The target is an SGNH hydrolase-type esterase domain-containing protein from Pseudomonadota.

Target sequence: MAAASKAWWVRRTLDDFGDLCRYRKANAALPPATSHRVVFIGDSITESWGEGDPTLFTHDVIDRGISGQTTPQMVLRFRADVLDLKPAVVHILAGTNDIAGNTGPTSLEAMENNIKTMVELAQAHHVRVILGSLTPVARYPWRPSIEPVQAILAFNHWLKTYAHGQGLIYVDYFTPLDDGHHGFKAKLSVDGVHPDPAGFAVMSRLARQAVIEAQSAAPR

Starting minibinder sequence: GSEATRAFFVRVYRRTLAEAPQDDPEIAEIARAGAALSDEQLADLMEQNTSESPLEVVEDYIRR

Predicted structure:
């Protein structure tokens, strides 16, 4: 029944696939970057993290999540919403919407290539990289026919191996949120995909440790 | 608890509605109608409609 909102999303996907207009004003309004600036790029989980734990996004830690986004969409905005902000560190948490099929069929190889593209862009600009694992999902409520568990496990395995081989920081958000059956702990999520404030508290403890580690590392 | 979760929903909704695109008049109207809802109304809508975006939830509410 939400016909106007759905039609707008379709038009935006066609006209501005990366949604470059979303943060244009916010980016222009930022003060000059400190030497400690961190940008979090991601999807709805990253976007709502700002409401779930606003204390994480203080002292030049910048939230640039966009709900529903897939990895190819994030690649298209990586310069505008990350590199142009002149961060010392980027945190990337991406891929669950690719698996959910939000912008059509995909493959793990395509997702991997998009992660590699963002990492290589960051490294070319001497931005240190934190890679966050996908969080557990047993079922996407908006795409219930997708069975995501094996794809999530496979992507996280690749991501950990890739991060290790590249000397990047890897954050395992999956294990502490896992209900023991590769689903999201019910007490930590709103719908089995998105954390509630308690779920964000778990993620924030890990993210803070990773940010401190990345901020202490030598420039790339 | 459920009170913290409801406050979280309200914050997500208020931000999303405040940042709604102004270049589409119908979307802007939906966002204004949503902004007029009380915090309690927004929290109730979110608890019942966790699978849809805030704009979709508000549109469905005002058009039923």
């Amino acid at each position: 029944m939400a016909a106007a909102s759905k039609a707008w999303w379709v038009r935006r996907t066609l006209d501005d696939f990366g949604d470059l207009c979303r943060y244009r004003k916010a980016n222009a309004a930022l003060p000059p970057a400190t030497s400690h600036r961190v940008v979090f790029i991601g999807d709805s989980i990253t976007e709502s993290w700002g409401e779930g734990d606003p204390t994480l996004f203080t002292h030049d830690v910048i939230d640039r999540g966009i709900s529903g986004q897939t990895t190819p969409q994030m690649v298209l905005r990586f310069r505008a919403d990350v590199l142009d902000l002149k961060p010392a560190v980027v945190h990337i948490l991406a891929g669950t919407n690719d698996i959910a099929g939000n912008t059509g069929p995909t493959s793990l190889e395509a997702m991997e290539n998009n992660i590699k593209t963002m990492v290589e862009l960051a490294q070319a600009h001497h931005v240190r990289v934190i890679l966050g694992s996908l969080t557990p999902v047993a079922r996407y409520p908006w795409r219930p026919s997708i069975e995501p568990v094996q794809a999530i496990l496979a992507f996280n395995h690749w991501l950990k191996t890739y991060a290790h081989g590249q000397g990047l920081i890897y954050v395992d958000y999956f294990t502490p949120l896992d209900d023991g059956h590769h689903g999201f702990k019910a007490k930590l999520s709103v719908d089995g995909v998105h954390p509630d404030p308690a779920g964000f508290a778990v993620m924030s403890r890990l993210a803070r440790q990773a940010v401190i580690e990345a901020q202490s590392a030598a420039p790339r | 608890g459920s009170e913290a979760t409801r406050a979280f929903f309200v914050r997500v909704y208020r931000r999303t509605l405040a940042e709604a695109p102004q270049d589409d008049p119908e979307i802007a109207e939906i966002a204004r109608a949503g902004a007029a809802l009380s915090d309690e109304q927004l929290a109730d809508l979110m608890e019942q409609n966790t699978s849809e975006s805030p704009l979709e939830v508000v549109e469905d509410y005002i058009r039923r």

All structures and binding effects described here are computed predictions, not measurements.

## Mutant 1: F8L+R11D+E59M

In the starting design, the first baseline, binder F8 lies against target S48, E51, G52, P197 and F200. Binder R11 hydrogen-bonds to the backbone of target E51, and binder E59 to that of target A3, A4 and S5. By the model's reckoning, F8L+R11D+E59M is a far weaker binder than the baseline. No reliable complex emerges. A smaller hydrophobic side chain, an acid near target E51 and lost hydrogen bonds could each contribute.

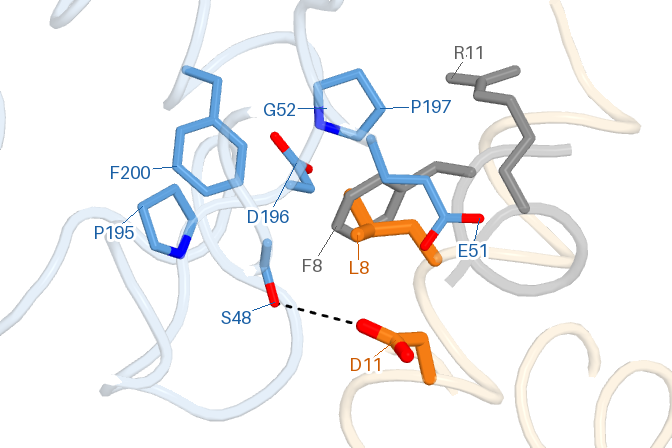
F8L+R11D near target S48, E51, P197 and F200, with old side chains gray, new ones orange and target residues blue. These views use one predicted model apiece and draw its polar contacts as dashes; the text follows the consensus of the predictions, so the two can differ.

## Mutant 2: L55P

Binder L55, in helix 4, makes a backbone hydrogen bond to target S5. Predicted binding for L55P is greatly weakened relative to the baseline. The mutant's placement is uncertain. Proline lacks an amide hydrogen and constrains the backbone, so it may disrupt this bond or the local helix geometry.

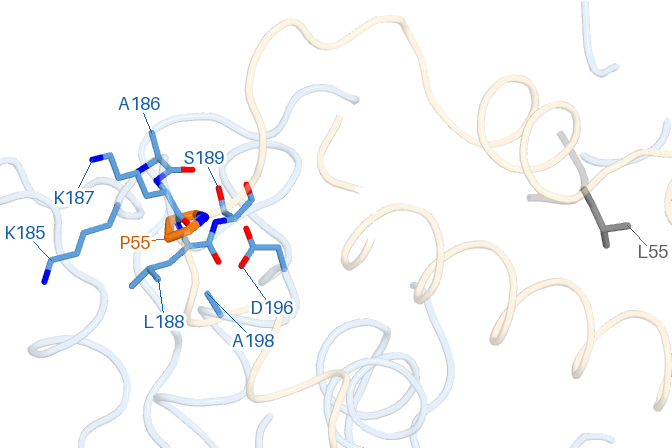
L55P laid onto the baseline pose, with target K185 to S189, D196 and A198 drawn.

## Mutant 3: R15H

Binder R15, in helix 1, forms salt bridges with target E47 and E51, despite the like charge of target R22 nearby. The expected affinity of R15H is severely compromised. The model settles on no clear binding mode. Histidine is shorter and mostly neutral, and probably cannot bridge the two acids.

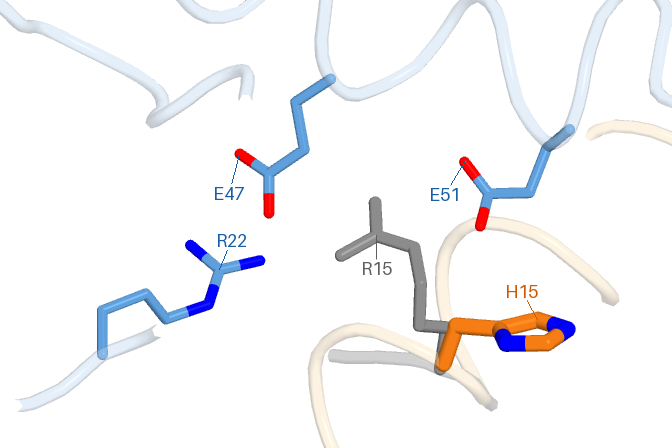
R15H overlaid on the baseline pose beside target R22, E47 and E51.

## Mutant 4: F8S+D24W

Binder F8 covers the patch around target P197 and F200, while binder D24, in a loop, touches target W8 and pairs with target R11. With F8S+D24W, modelled recognition of the target is much poorer. New contacts cannot be assigned. Losing the aromatic ring at position 8 would fit mutant 1 too, although neither mutant isolates that change.

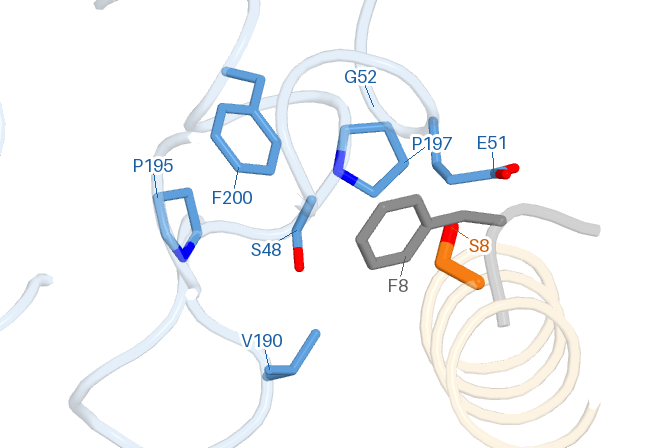
F8S among target S48, E51, G52, P197 and F200.

## Mutant 5: D24T+T50P

Both swaps fall in binder loops, where D24 contacts target W8 and R11, and T50 only grazes target V190 and D191. D24T+T50P is predicted to be a far better binder and becomes the baseline. Binder T24 keeps the contact with target W8 but loses the salt bridge, while P50 now rests against target V190 and D191. Proline may hold its loop in a shape that suits this surface, though the swaps are not tested separately.

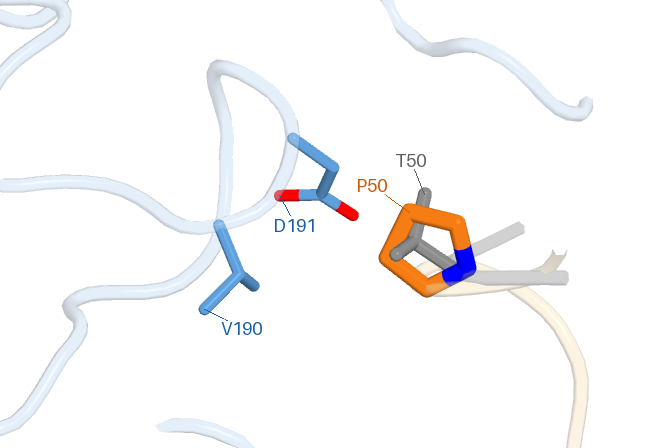
T50P beside target V190 and D191.

## Mutant 6: V12I+E59D+D60E

Binder V12 touches target E51, while binder E59 and D60 hydrogen-bond along the target backbone from M1 to S5. The model rates V12I+E59D+D60E a much weaker binder than the baseline. It offers no dependable pose. Aspartate at position 59 may be too short to reach the backbone, but the other swaps could also matter.

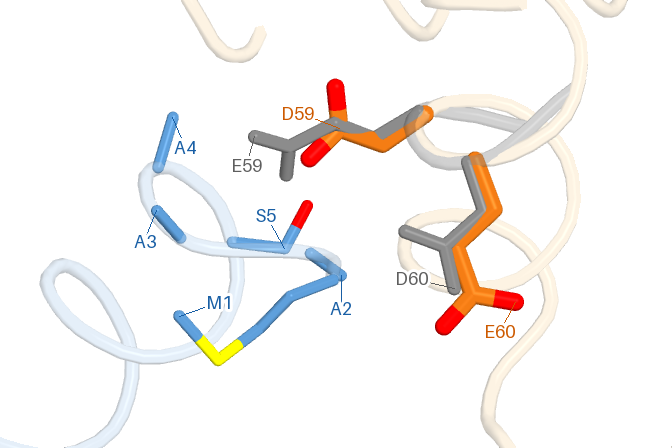
E59D+D60E laid onto the baseline pose along target M1 to S5.

## Mutant 7: F9M+R11N+V12R

In binder helix 1, F9 contacts target V190, and R11 and V12 contact target E51. Computed binding for F9M+R11N+V12R is weakened relative to the baseline. Binder M9 still meets target V190, and binder R12 reaches target S48 and E51, but N11 loses the hydrogen bond and scarcely reaches E51. Binder I27 also loses contact with target A4. The shorter side chain at position 11 is one plausible cause.

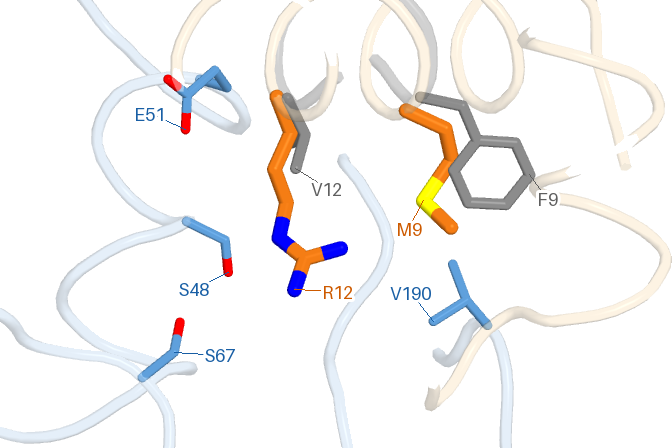
F9M+V12R with target S48, E51, S67 and V190.

## Mutant 8: R11K+R63D

Binder R11 hydrogen-bonds to the backbone of target E51, and binder R63, in helix 4, just brushes target A4. Predicted affinity for R11K+R63D is heavily compromised. The bound arrangement is unresolved. Lysine may fail to reproduce arginine's bonding geometry, or another acid may unsettle the already acidic helix 4.

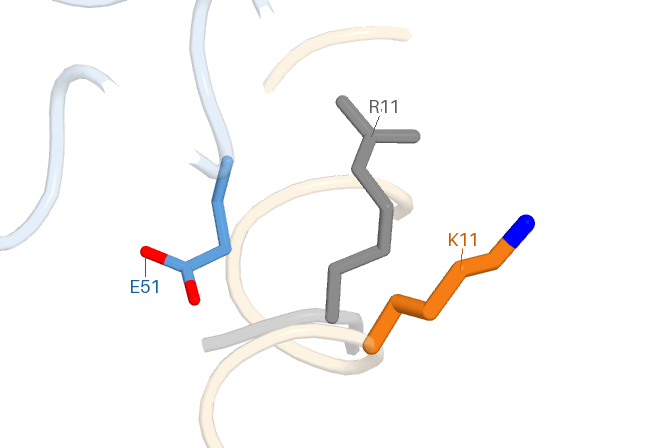
R11K overlaid on the baseline pose next to target E51.

## Mutant 9: T5F

Binder T5, in helix 1, makes only glancing contact with target V190, D196 and P197. With T5F, computed recognition of the target is far poorer. No trustworthy complex results. A bulky ring may not fit here, which would push helix 1 out of position.

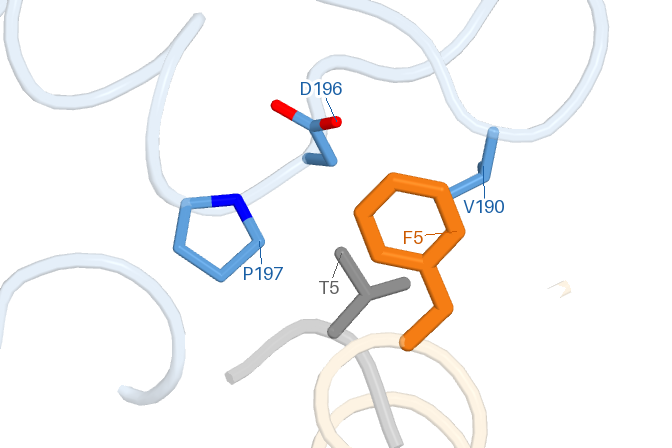
T5F near target V190, D196 and P197.

## Mutant 10: E59F

Binder E59 lies against target A2 and A4 and hydrogen-bonds to target S5 and the backbone from A3 to S5. E59F is expected to be a far worse binder than the baseline. Its contacts cannot be read with confidence. A phenyl ring cannot replace the carboxylate's hydrogen bonds, which likely anchor the start of this target helix.

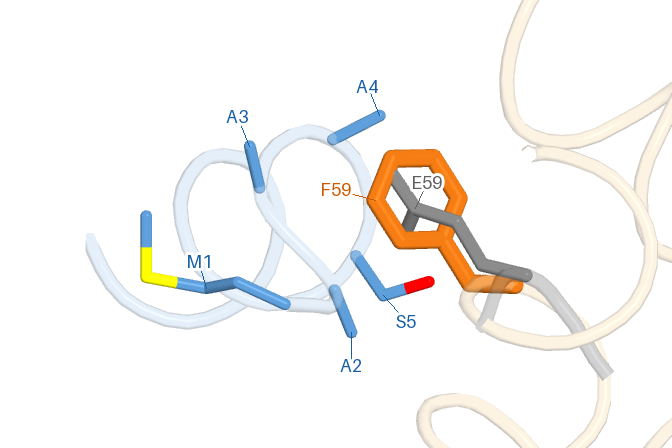
E59F laid onto the baseline pose beside target M1 to S5.

## Mutant 11: R11F+P21R

Binder R11 engages target E51, and binder P21, in a loop, sits against target W8. By the model's estimate, R11F+P21R binds far more weakly than the baseline. No convincing pose is found. The cause could be the lost hydrogen-bond donor at position 11, the lost proline ring against tryptophan, or both.

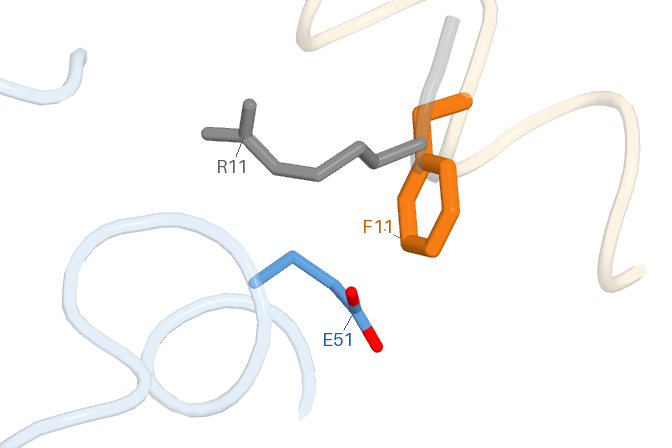
R11F beside target E51.

## Mutant 12: I27Y+P50K

Binder I27, in helix 2, touches target A4 and W8, while binder P50 touches target V190 and D191. Modelled binding for I27Y+P50K is sharply weakened relative to the baseline. The interface is left undefined. Tyrosine may crowd target W8, and lysine may leave the binder loop too flexible.

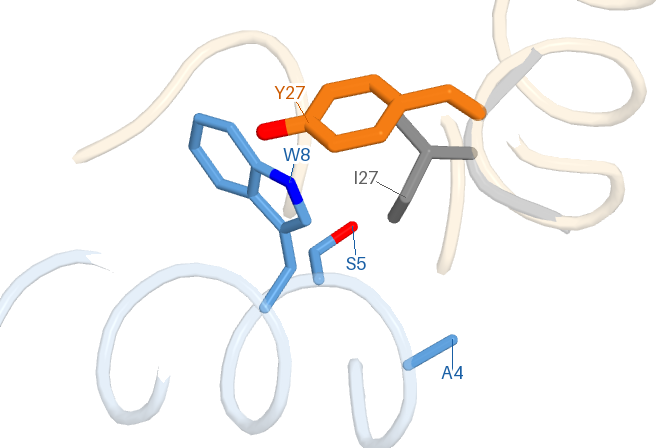
I27Y overlaid on the baseline pose with target A4, S5 and W8.

## Mutant 13: F9S

Binder F9 makes a hydrophobic contact with target V190. The computed affinity of F9S is severely compromised. The model cannot place this mutant reliably. Small, polar serine probably gives up that packing and may also weaken the support for helix 1 within the binder.

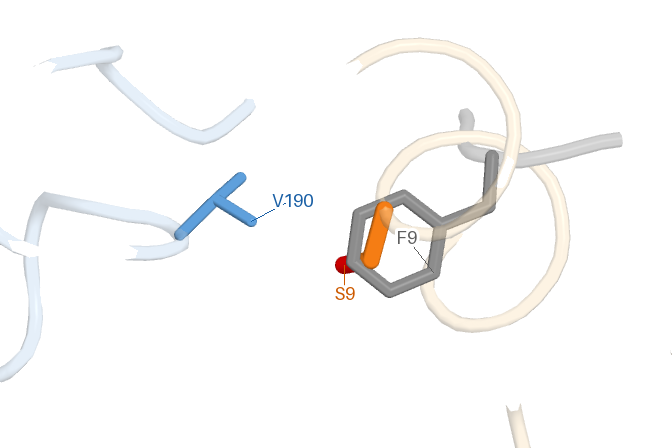
F9S beside target V190.

## Mutant 14: E56R

Binder E56, in helix 4, lies against target A2, S5 and K6. With E56R, predicted recognition of the target is much poorer. No well-defined complex is obtained. The swap puts a positive charge near target K6, so repulsion is a reasonable explanation, although the baseline shows no salt bridge there.

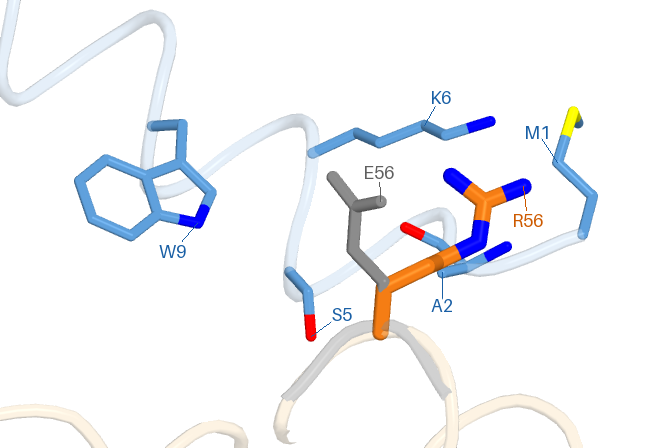
E56R laid onto the baseline pose near target A2, S5, K6 and W9.

## Mutant 15: A4E

Binder A4, early in helix 1, is only just in reach of target P197. A4E is predicted to be a worse binder than the baseline. The glutamate packs against target P197, so the contacts alone do not explain the decline. Placing a charge against a nonpolar ring may cost more than the packing returns.

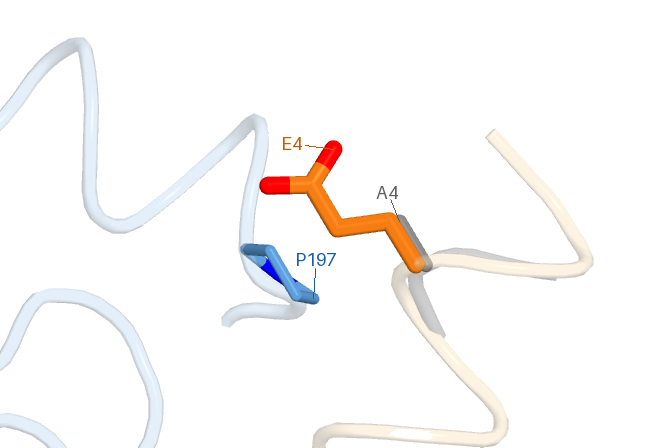
Binder swap A4E beside target P197.

## Mutant 16: E19D+T24D+D60E

Binder E19, in helix 1, pairs with target R22 but sits close to the like charge of target E47. Binder T24 touches target W8, and binder D60 hydrogen-bonds to the backbone of target M1 and A2. The model judges E19D+T24D+D60E a stronger binder, and it replaces mutant 5 as the baseline.

Binder D19 keeps its salt bridge without the close approach to target E47. Binder D24 regains its bridge to target R11, and binder D23 gains one to target R12. Binder E60 still touches target M1 and A2 but hydrogen-bonds only to A2. Better charge matching likely helps, though no single swap can be credited.

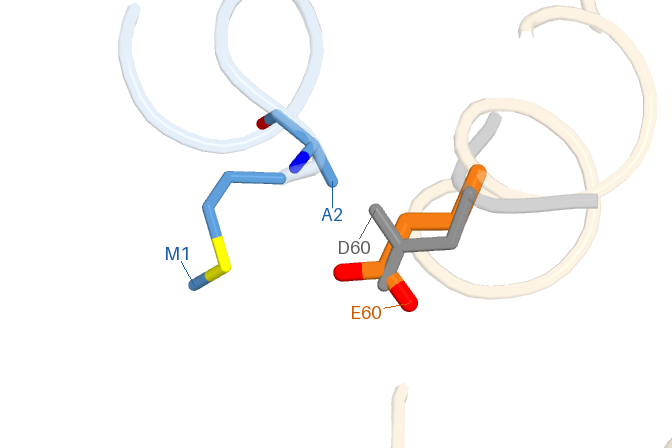
D60E beside target M1 and A2.

## Mutant 17: F9I+P50D

Binder F9 and P50 both meet target V190, and P50 also meets target D191. Predicted binding for F9I+P50D is greatly weakened relative to the baseline. Binder I9 still touches target V190, but D50 has no lasting contact. Binder F8 gains target V190 and D196, while binder D23 loses its salt bridge and E56 loses target S5. Repulsion from target D191 or the loss of proline's rigidity may release the loop, and F9I may add to the cost.

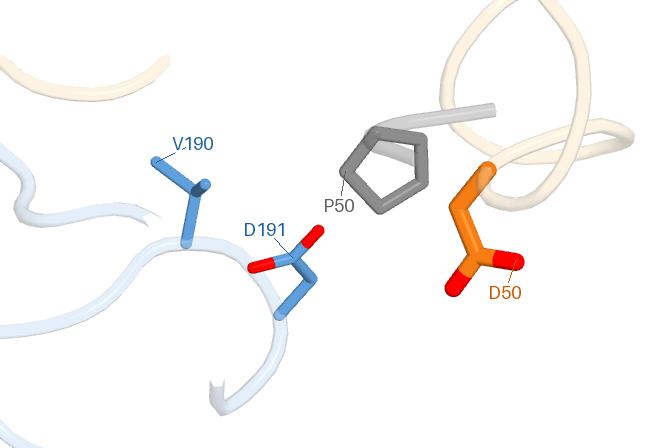
P50D with target V190 and D191.

## Mutant 18: M46G

Binder M46, in helix 3, has no persistent contact with the target. With M46G, modelled recognition of the target is better, and the swap is kept. Glycine makes no stable contact either, and the salt bridge from binder D23 to target R12 disappears, so the contacts do not explain the gain.

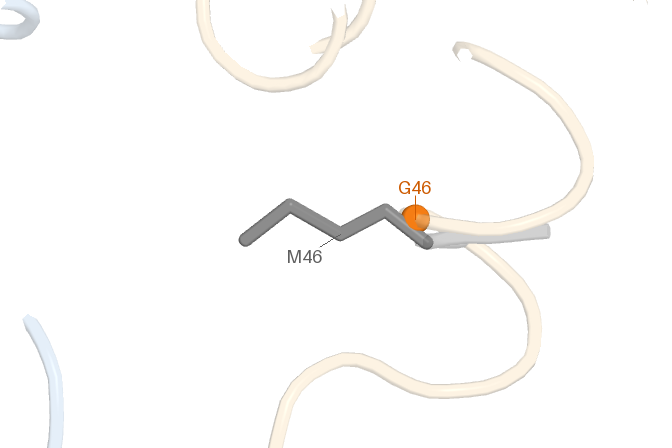
M46G, with no target residue close enough to be drawn.

## The final design

Mutant 18 is the best design overall. It carries E19D+M46G+T50P+D60E, with position 24 back at its original aspartate. Its interface is modelled with confidence, and it is predicted to bind far better than the start.

Final sequence: GSEATRAFFVRVYRRTLADAPQDDPEIAEIARAGAALSDEQLADLGEQNPSESPLEVVEEYIRR

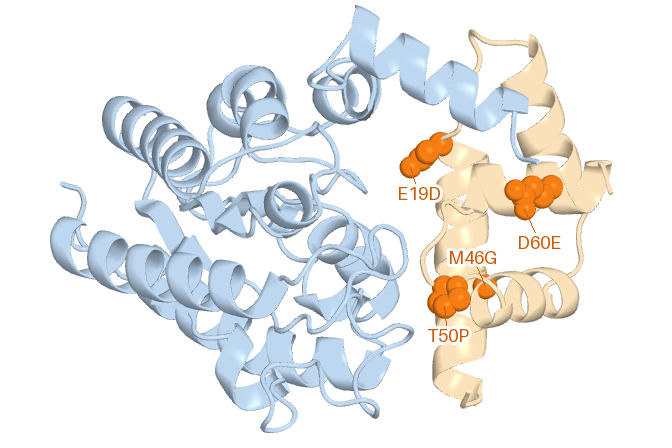
The final complex, with the target pale blue, the binder pale orange and side chains that differ from the start as orange spheres.

## What the target wants from a binder

On binder helix 1, the predictions favor aromatic residues at positions 8 and 9, with F8 against target P197 and F200 and F9 against target V190. They also favor arginine at position 15 for target E47 and E51, and at position 11 for the backbone of E51. The evidence for positions 8 and 11 comes only from combined swaps.

At the target's N-terminus, the preferred binder offers glutamate at positions 56 and 59, an acid at 60 and an undisturbed backbone at 55, while binder P21 and I27 give target W8 nonpolar partners. The best combinations also have short acids at 19 and 24, facing target R22 and R11, and proline at 50 against target V190 and D191. Next to that proline, binder S51 touches target P141 and hydrogen-bonds to D191. Glycine at 46 is favored for reasons the contacts do not reveal.

The predictions disfavor glutamate at binder position 4, a bulky ring at 5 or 59, serine at 9, histidine at 15, proline at 55 and arginine at 56. Both combinations that put a charged residue at position 50 are also predicted to bind far worse.